Designing an antibody Fv against a Herpetosiphon DUF427 domain-containing protein

The target, which may be one domain of the full protein: MLREISIKAKHDNATLAKGIETQSVFRLEGNWYFDQAAVDMHNLRVTERTYVCPHKGTCFWIDLVTDAGVVADVGWVYTIVKPNYEHIKDKIAFYGGNRHATAEA

The starting Fv: VH: EVQLQQSGAELVRAGSSVKMSCKASGYTSTITYINWVKQRPGQGLEWIGYINTETGNAKYNEKFKGKTTLTVDKSSSTAYMQLRSLTSEDSAVYFCARQESLFPWGVFDYWGQGTTLTVSS VL: DIQMTQTTSSLSASLGDRVTISCRASQDIYNYLNWYQQKPDGTVSLLIYYASKLQSGVPSRFSGSGSGTDYSLTISNLEQEDIATYFCQQGLRHPYTFGGGTKLEIK

This is the structural model for those sequences.
């Protein structure tokens, strides 16, 4: 059976992303990469802060807006990718498992 | 080239409804949000809401909930804003503006030319 | 709602001057601050995004600065075409909100 993967904001249990594995989300190195249409950007903010991965390419960090303020680096998006990573380009990614601001469900 | 073309000026009677359009052109691999902004004469700018042109999901400034409905026709790349129960306070220029999901969020990088709405008694 | 305040509603300056327009947010907006230019014909265009990033095609005499709650737009070497109203806007929280605008005239 195909699995449904959800990423929840811990502060209010809101769904940030929801997808069906192999259709609109996939796992890479323990983290989840979603099609953009599967992500609710209402409280997510793509930033100008970058990380250059020697293997994957360059990503921009994504912040989460909460009532208490802004939580940095809850997700990321690779907009420049190296060979063999075209499939992650422009996908919105979140950490797998239970993190301080987000939780996989 | 990104371009937002808005429908022409409207003169309507108080109590009626109006629907104006914003046609987007240009191909992109990211999701476009069409935002709507109101400007009354001699006044500042007010954000009305946006619509996700891929999913049709809309978010509204609470002030405009009940007054407005945002829709999109994905096949024609056209976003619509309907205003209902019009009063003189709705007389304004209405802009549509583009926001891309992967550009820094909350940035309106291209604006339509504006649609002038005049509400008469 | 985050209130955006531009205390100067109009401003006159001479060609070649350096002009600074201020914008204050009612709470920290984490550099989610954008500047727009509205020409006299009503045309609106993006100048600066994320507090300090220059939009493609915008002359380098425009610059943005600030952090937290206090932000500024600077125009160096003022030109005739810079006659416009300038609006700041926060993009952090819904509803997005704009400053009241600063009308710039050349004397």
């Amino acid at each position: 059976m195909l699995r449904e993967i959800s990423i929840k904001a811990k502060h209010d249990n809101a769904t940030l992303a929801k997808g069906i594995e192999t259709q609109s989300v996939f796992r890479l190195e323990g983290n989840w990469y979603f099609d953009q249409a599967a992500v609710d950007m209402h409280n997510l903010r793509v930033t100008e802060r970058t990380y250059v991965c020697p293997h994957k390419g360059t990503c921009f960090w994504i912040d989460l807006v909460t009532d208490a303020g802004v939580v940095a680096d809850v997700g990321w998006v690779y907009t420049i990718v190296k060979p063999n990573y075209e499939h992650i380009k422009d996908k919105i990614a979140f950490y797998g498992g239970n993190r301080h601001a987000t939780a996989e469900a | 080239e990104v371009q937002l073309q808005q429908s022409g000026a409207e003169l309507v009677r108080a109590g009626s409804s109006v629907k104006m359009s914003c046609k987007a052109s240009g191909y992109t691999s990211t999701i476009t949000y069409i935002n709507w902004v109101k400007q009354r004469p001699g006044q500042g700018l007010e954000w009305i809401g946006y619509i996700n042109t891929e999913t049709g999901n809309a978010k509204y400034n609470e002030k405009f909930k009940g007054k407005t409905t945002l829709t999109v026709d994905k096949s024609s790349s056209t976003a619509y804003m309907q205003l209902r129960s019009l009063t003189s306070e709705d007389s304004a220029v209405y802009f549509c503006a583009r926001q891309e999901s992967l550009f820094p969020w909350g940035v309106f990088d291209y604006w339509g030319q504006g649609t002038t709405l005049t509400v008469s008694s | 709602d985050i209130q955006m305040t531009q205390t100067t509603s109009s401003l006159s300056a001479s060609l070649g001057d350096r002009v600074t327009i201020s914008c204050r947010a009612s709470q920290d907006i984490y550099n989610y601050l954008n500047w727009y230019q509205q020409k006299p014909d009503g045309t609106v265009s993006l100048l600066i995004y994320y507090a300090s990033k220059l939009q493609s095609g915008v002359p380098s005499r425009f610059s943005g600065s600030g952090s937290g709650t206090d932000y500024s737009l600077t125009i160096s070497n003022l030109e005739q075409e810079d006659i416009a109203t300038y609006f700041c806007q926060q993009g952090l929280r819904h509803p997005y909100t704009f400053g009241g605008g600063t009308k710039l005239e050349i004397k």

Binder residues carry H: for the heavy chain or L: for the light chain, and residues without a prefix are the target's. Numbering is sequential along each chain shown. All structures and effects on binding described here are computed, not measured.

At the start, the heavy chain meets the target at the helical residues Gln36 and Ala37, the loop residues Met41 and His42, and the strand residue Arg45. The light chain shares His42 and Arg45, and also reaches the loop residues Glu48, Val65, Thr66 and Val70. Each round alters the running best, initially the starting Fv, and is compared with it.

Round 1. The predicted effect of L:Leu92Met on binding is strongly detrimental. In CDR-L3, the leucine rests against Val65 while its backbone hydrogen-bonds to Arg45. The variant cannot be placed reliably on the target, so its contacts are unknown. A branched side chain may fit here better than long, flexible methionine. Leucine stays.

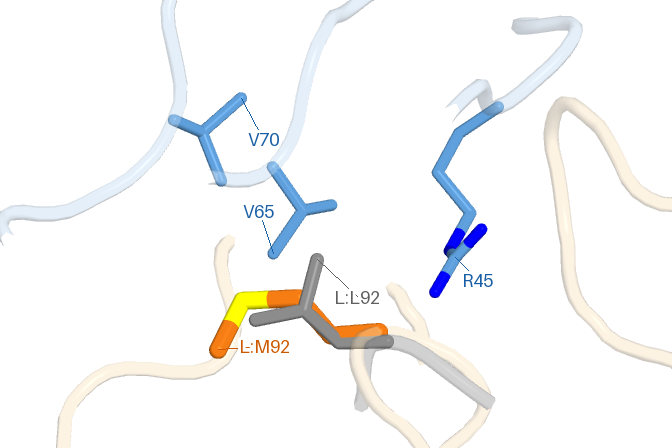
L:Leu92Met laid onto the earlier design's pose, with the old side chain gray, the new one orange, and target residues Arg45, Val65 and Val70 blue. These views use one predicted model apiece and draw its polar contacts as dashes; the text goes by what most predictions agree on, which may be fewer bonds.

Round 2. The H:Leu102Pro variant is predicted to be less able to bind the target. This CDR-H3 leucine touches Gln36, whereas proline lies against Val46 and Val77. Those are reasonable nonpolar partners, so the cost may come from proline's shorter reach or its constraint on the backbone. The change is dropped.

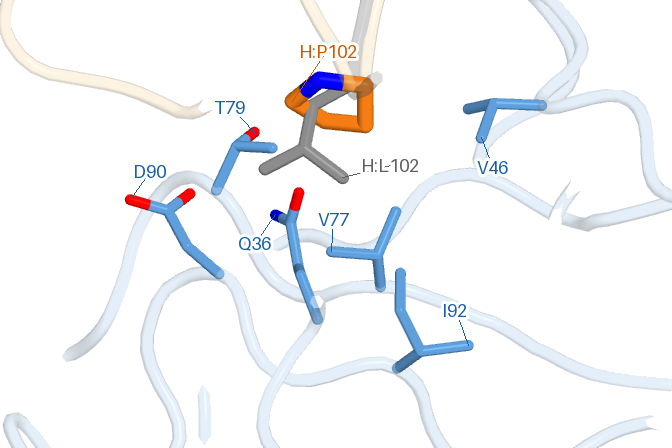
H:Leu102Pro, with target residues including Gln36, Val46 and Val77.

Round 3. Together, H:Ser101Ile and L:Gly91Ser make predicted binding stronger. In CDR-H3, serine's hydrogen bond to Gln36 gives way to isoleucine packing against Gln36 and Met41, while H:Leu102 loses its Gln36 contact. L:91 only grazes Arg45 with either residue. Added nonpolar contact with Met41 is a plausible benefit, but neither change is tested alone. Both enter the running best.

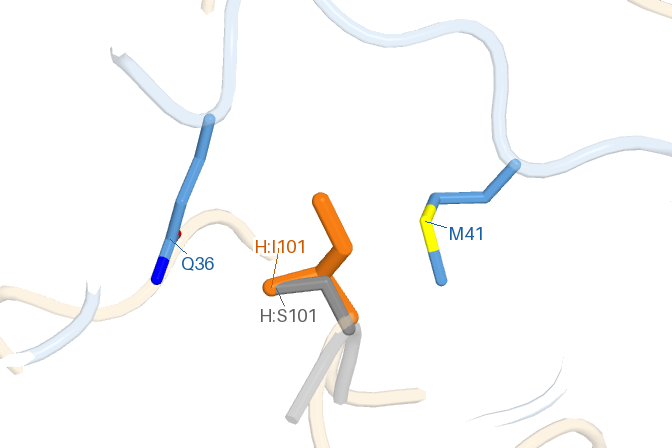
H:Ser101Ile beside target residues Gln36 and Met41.

Round 4. The computed effect of L:Arg93Leu on binding is detrimental. Leucine preserves this CDR-L3 position's contact with Val65 but loses arginine's hydrogen bond to the Thr66 backbone. A salt bridge between H:Lys59 and Asp40 also disappears. This target loop seems to call for a hydrogen-bond donor as well as nonpolar contact, and arginine is kept.

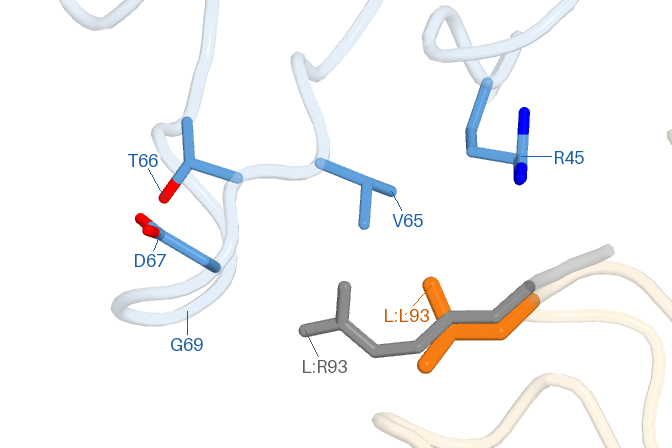
L:Arg93Leu, with target loop residues Val65, Thr66 and Asp67.

Round 5. H:Leu102Glu is expected to leave the Fv less able to bind. In the running best, the leucine lies against Val77 and Asp90. Glutamate gives up both and merely brushes Val46. A carboxylate is probably ill suited to a patch with a hydrophobic valine and another negative charge, so leucine remains.

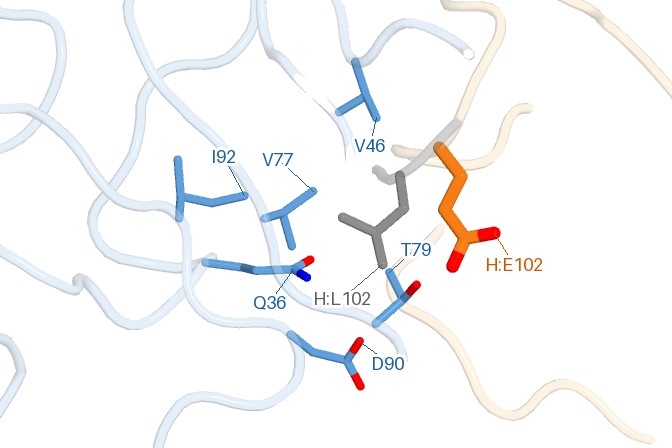
H:Leu102Glu among target residues Val46, Val77, Asp90 and Ile92.

Round 6. H:Ile31Gln makes modelled binding weaker. The CDR-H1 isoleucine covers Gln36 and Ala37, and its backbone hydrogen-bonds to Gln36. Glutamine retains only the packing against Gln36. CDR-H3 contacts shift too: H:Ile101 leaves Gln36 and H:Trp105 leaves Met41 and Arg45, while H:Leu102 gains Gln36 and H:Pro104 gains Thr47 and Glu48. A branched nonpolar residue may help seat the heavy chain on the helix. Isoleucine stays.

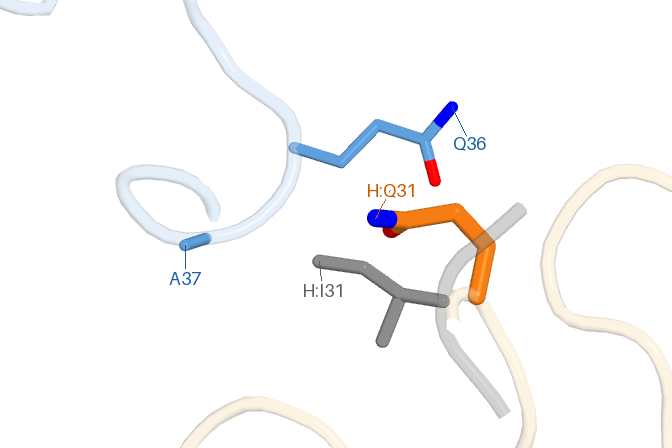
H:Ile31Gln next to target residues Gln36 and Ala37.

Round 7. The predicted effect of H:Leu102Gln on binding is unfavorable. Like glutamate, glutamine loses Val77 and Asp90 and scarcely reaches Val46, and here L:Tyr50 also loses contact with Glu48. Since glutamine is neutral, charge repulsion cannot explain both results. Loss of leucine's hydrophobic bulk is the likelier shared cause. The change is discarded.

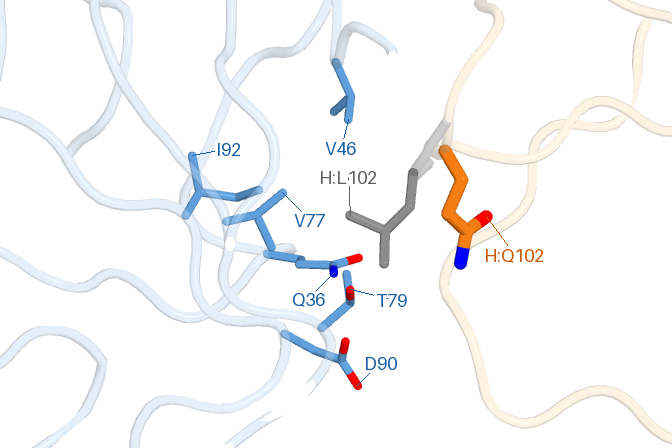
H:Leu102Gln, with target residues Val46, Val77, Asp90 and Ile92.

Round 8. The L:Tyr50Phe variant is predicted to bind about as well as the running best. Either ring at this CDR-L2 position sits against Glu48, which suggests that the hydroxyl adds little. With no clear gain, tyrosine is retained.

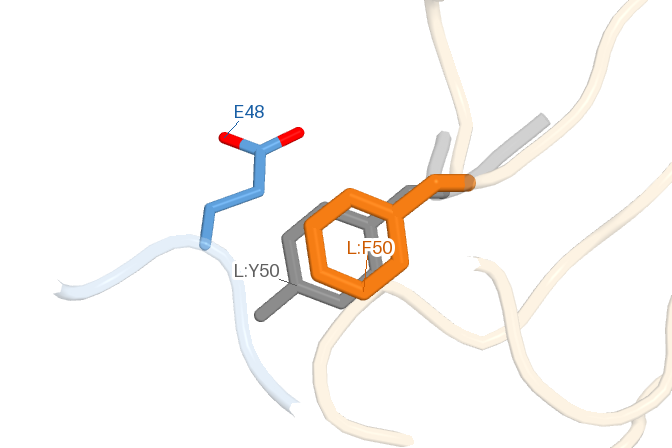
L:Tyr50Phe beside target residue Glu48.

Round 9. L:Arg93Thr makes predicted binding much weaker. Arginine contacts Val65 and hydrogen-bonds to the Thr66 backbone, but the variant yields no dependable arrangement of the complex for comparison. Threonine can donate a hydrogen bond, yet may be too short to fill either role. Arginine stays.

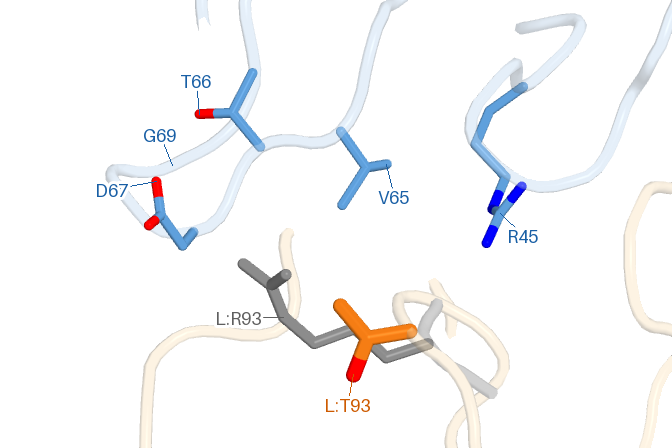
L:Arg93Thr, with target residues including Val65, Thr66 and Asp67.

Round 10. The computed effect of H:Trp105Tyr on binding is strongly favorable. Tryptophan in CDR-H3 leans on Met41 and Arg45. Tyrosine instead lies along Thr47 and Glu48, hydrogen-bonds to the Glu48 backbone, and pairs its own backbone with that of Val46. Elsewhere, H:Tyr33 gains packing against Met41 and a hydrogen bond to its backbone, and H:Tyr50 gains a hydrogen bond to His42, although L:Tyr50 leaves Glu48. The smaller ring seems to let the heavy chain settle more closely. This becomes the running best.

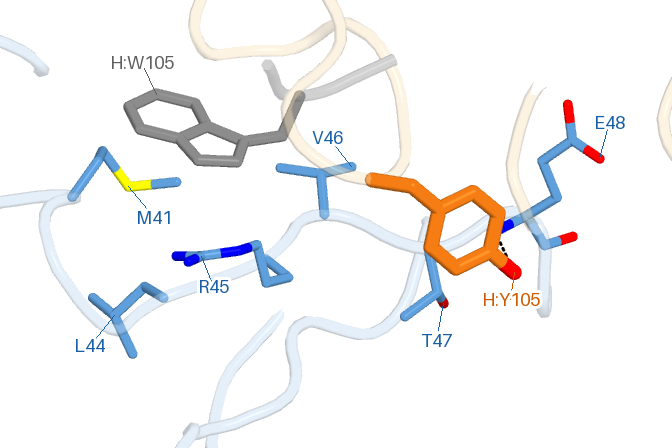
H:Trp105Tyr, with target residues Met41, Arg45, Val46, Thr47 and Glu48.

Round 11. H:Pro104Tyr is expected to leave the Fv far less able to bind. Tyrosine keeps proline's contacts with Thr47 and Glu48 and adds Val46 and Phe60. H:Leu102 gains Gln36, while H:Tyr50 loses its hydrogen bond to His42. Touching more of the target is no guarantee of improvement: proline's rigidity may hold CDR-H3 in a useful shape. Proline is kept.

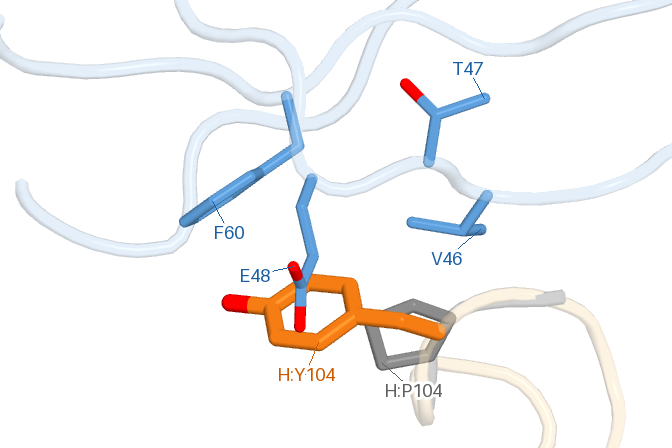
H:Pro104Tyr among target residues Val46, Thr47, Glu48 and Phe60.

Round 12. Together, H:Phe103Glu and L:Arg93Ser make predicted binding much weaker. The CDR-H3 phenylalanine has only glancing contact with Val46, whereas the arginine now lies against Val65 and Asp67 and hydrogen-bonds to the backbones of Thr66 and Asp67. No trustworthy placement emerges for the variant. Harm from removing arginine would fit earlier rounds, but the two effects cannot be separated. Neither change is kept.

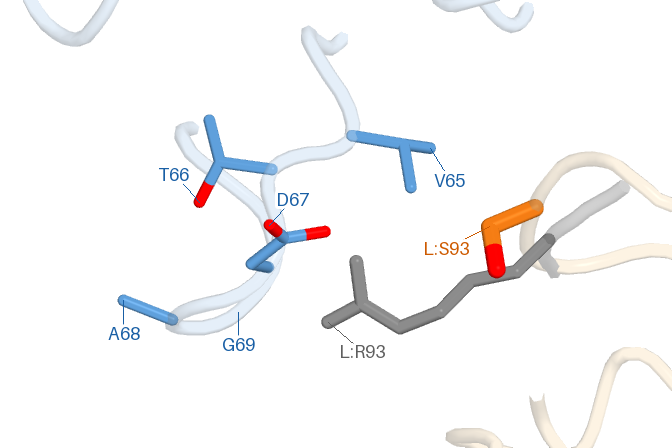
L:Arg93Ser beside the target loop from Val65 to Gly69.

Round 13. The modelled effect of L:Tyr32Phe on binding is detrimental. Both rings at this CDR-L1 position rest on Arg45, and the visible loss lies elsewhere, in the hydrogen bond from H:Tyr50 to His42. A polar ring may suit the charged arginine better, though the local contacts do not explain the result. Tyrosine remains.

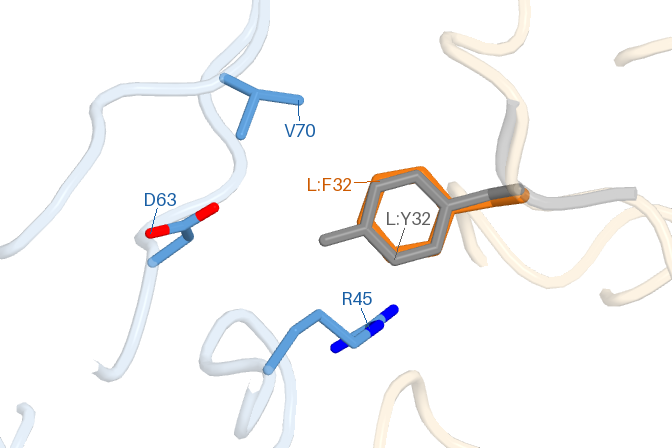
L:Tyr32Phe, with target residues Arg45, Asp63 and Val70.

Round 14. The H:Tyr105Phe variant is predicted to be less able to bind. Phenylalanine preserves the backbone pairing with Val46 and the packing along Thr47 and Glu48, but loses the hydrogen bond to the Glu48 backbone. Because only the hydroxyl is removed, this is good evidence that its bond contributes. Tyrosine stays.

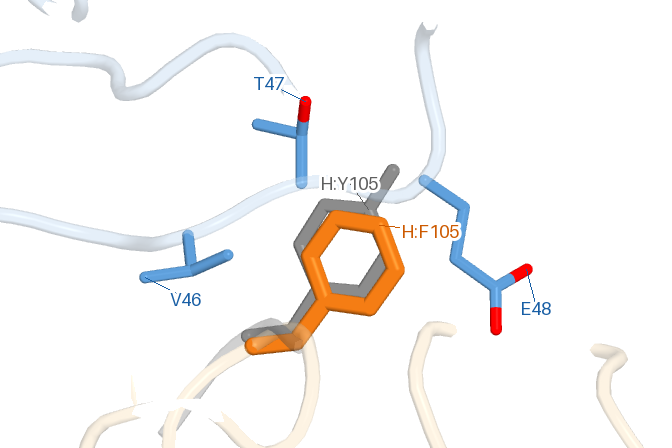
H:Tyr105Phe alongside target residues Val46, Thr47 and Glu48.

Round 15. L:Tyr32His makes little difference to predicted binding. Histidine keeps the Arg45 contact, and H:Tyr50 again loses its hydrogen bond to His42, so that loss alone is unlikely to explain round 13. Tyrosine and histidine both offer a polar group that phenylalanine lacks, which may be what matters. The running best keeps tyrosine.

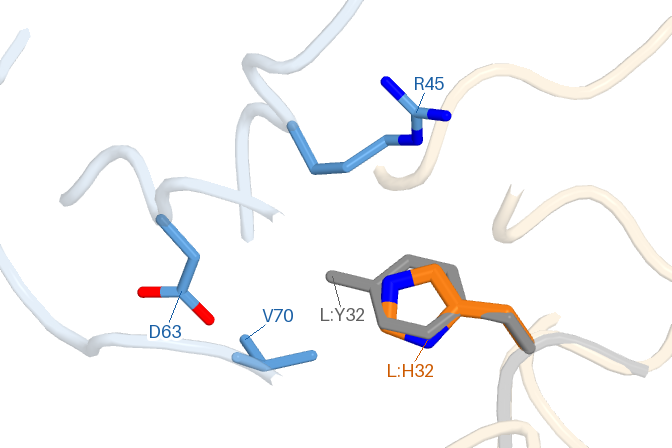
L:Tyr32His, with target residues Arg45, Asp63 and Val70.

Round 16. The predicted effect of H:Thr55Tyr on binding is strongly detrimental. Either residue at this CDR-H2 position touches Ala37. With tyrosine, however, H:Ile31 loses its backbone hydrogen bond to Gln36, and H:Tyr33 loses its packing and hydrogen bond with Met41. The large ring probably wedges neighboring CDR-H1 away from the target. Threonine is retained.

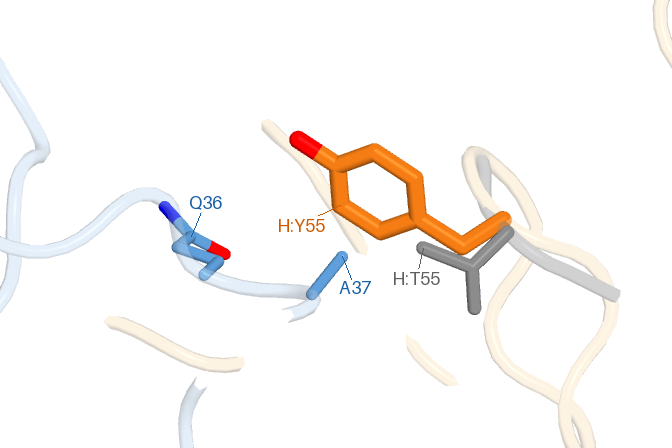
H:Thr55Tyr near target residues Gln36 and Ala37, with the old binder laid onto the new pose.

Round 17. L:His94Tyr is expected to leave the Fv better able to bind. The CDR-L3 histidine both touches and hydrogen-bonds to His42. Tyrosine keeps only the packing, but H:Tyr50 now presses against His42 as well. A snugger aromatic surround may outweigh the lost hydrogen bond. The change is carried forward.

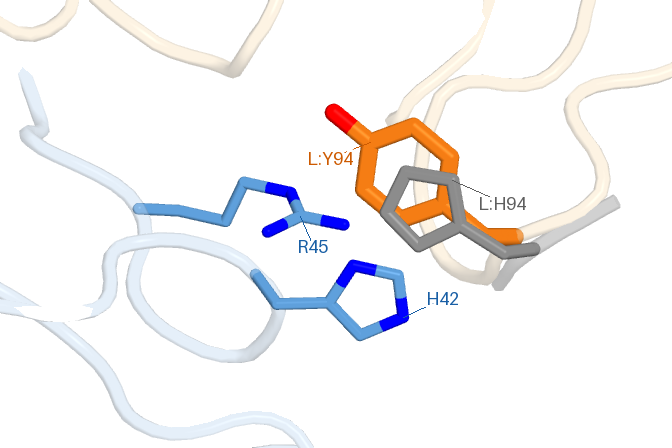
L:His94Tyr beside target residues His42 and Arg45.

The overall best design combines H:Ser101Ile, H:Trp105Tyr, L:Gly91Ser and L:His94Tyr. It is predicted to bind far better than the starting Fv, and its interface is modelled with confidence.

Its sequence: VH: EVQLQQSGAELVRAGSSVKMSCKASGYTSTITYINWVKQRPGQGLEWIGYINTETGNAKYNEKFKGKTTLTVDKSSSTAYMQLRSLTSEDSAVYFCARQEILFPYGVFDYWGQGTTLTVSS VL: DIQMTQTTSSLSASLGDRVTISCRASQDIYNYLNWYQQKPDGTVSLLIYYASKLQSGVPSRFSGSGSGTDYSLTISNLEQEDIATYFCQQSLRYPYTFGGGTKLEIK

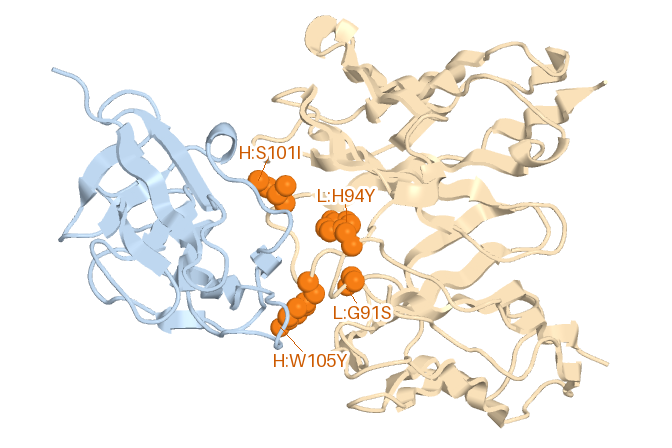
The whole final complex, with the target pale blue, the binder pale orange, and side chains that differ from the start as orange spheres.

In CDR-H3, the predictions favor tyrosine at H:105, where backbone pairing with Val46 accompanies a hydroxyl bond to the Glu48 backbone. They favor proline at H:104 against Thr47 and Glu48, and hydrophobic leucine at H:102 against Val77, Asp90 and Ile92. H:Ile101, on Gln36 and Met41, is supported only jointly with L:Ser91, whose backbone hydrogen-bonds to Arg45 in the final complex. At the target helix, the preferred residues are branched, nonpolar isoleucine at H:31 and small threonine at H:55.

In the light chain, the predictions favor leucine at L:92 against Val65, arginine at L:93 to reach the Thr66 and Asp67 backbones, and a polar ring at L:32 beside Arg45. Tyrosine is preferred at L:94, where it flanks His42 together with H:Tyr50, while L:50 tolerates phenylalanine in the one design where it is tried. Positions left untested complete the modelled interface: H:Tyr33 on Met41, L:Tyr30 on Gly69 and Val70, framework L:Tyr49 on Glu48, and salt bridges from H:Lys59 to Asp40 and L:Lys53 to Glu48.

The predictions argue against polar residues or proline at H:102, glutamine at H:31, methionine at L:92, and shorter replacements for L:Arg93. They also disfavor a bulky ring at H:55 or H:104, tryptophan at H:105, and a ring with no polar group at H:105 or L:32.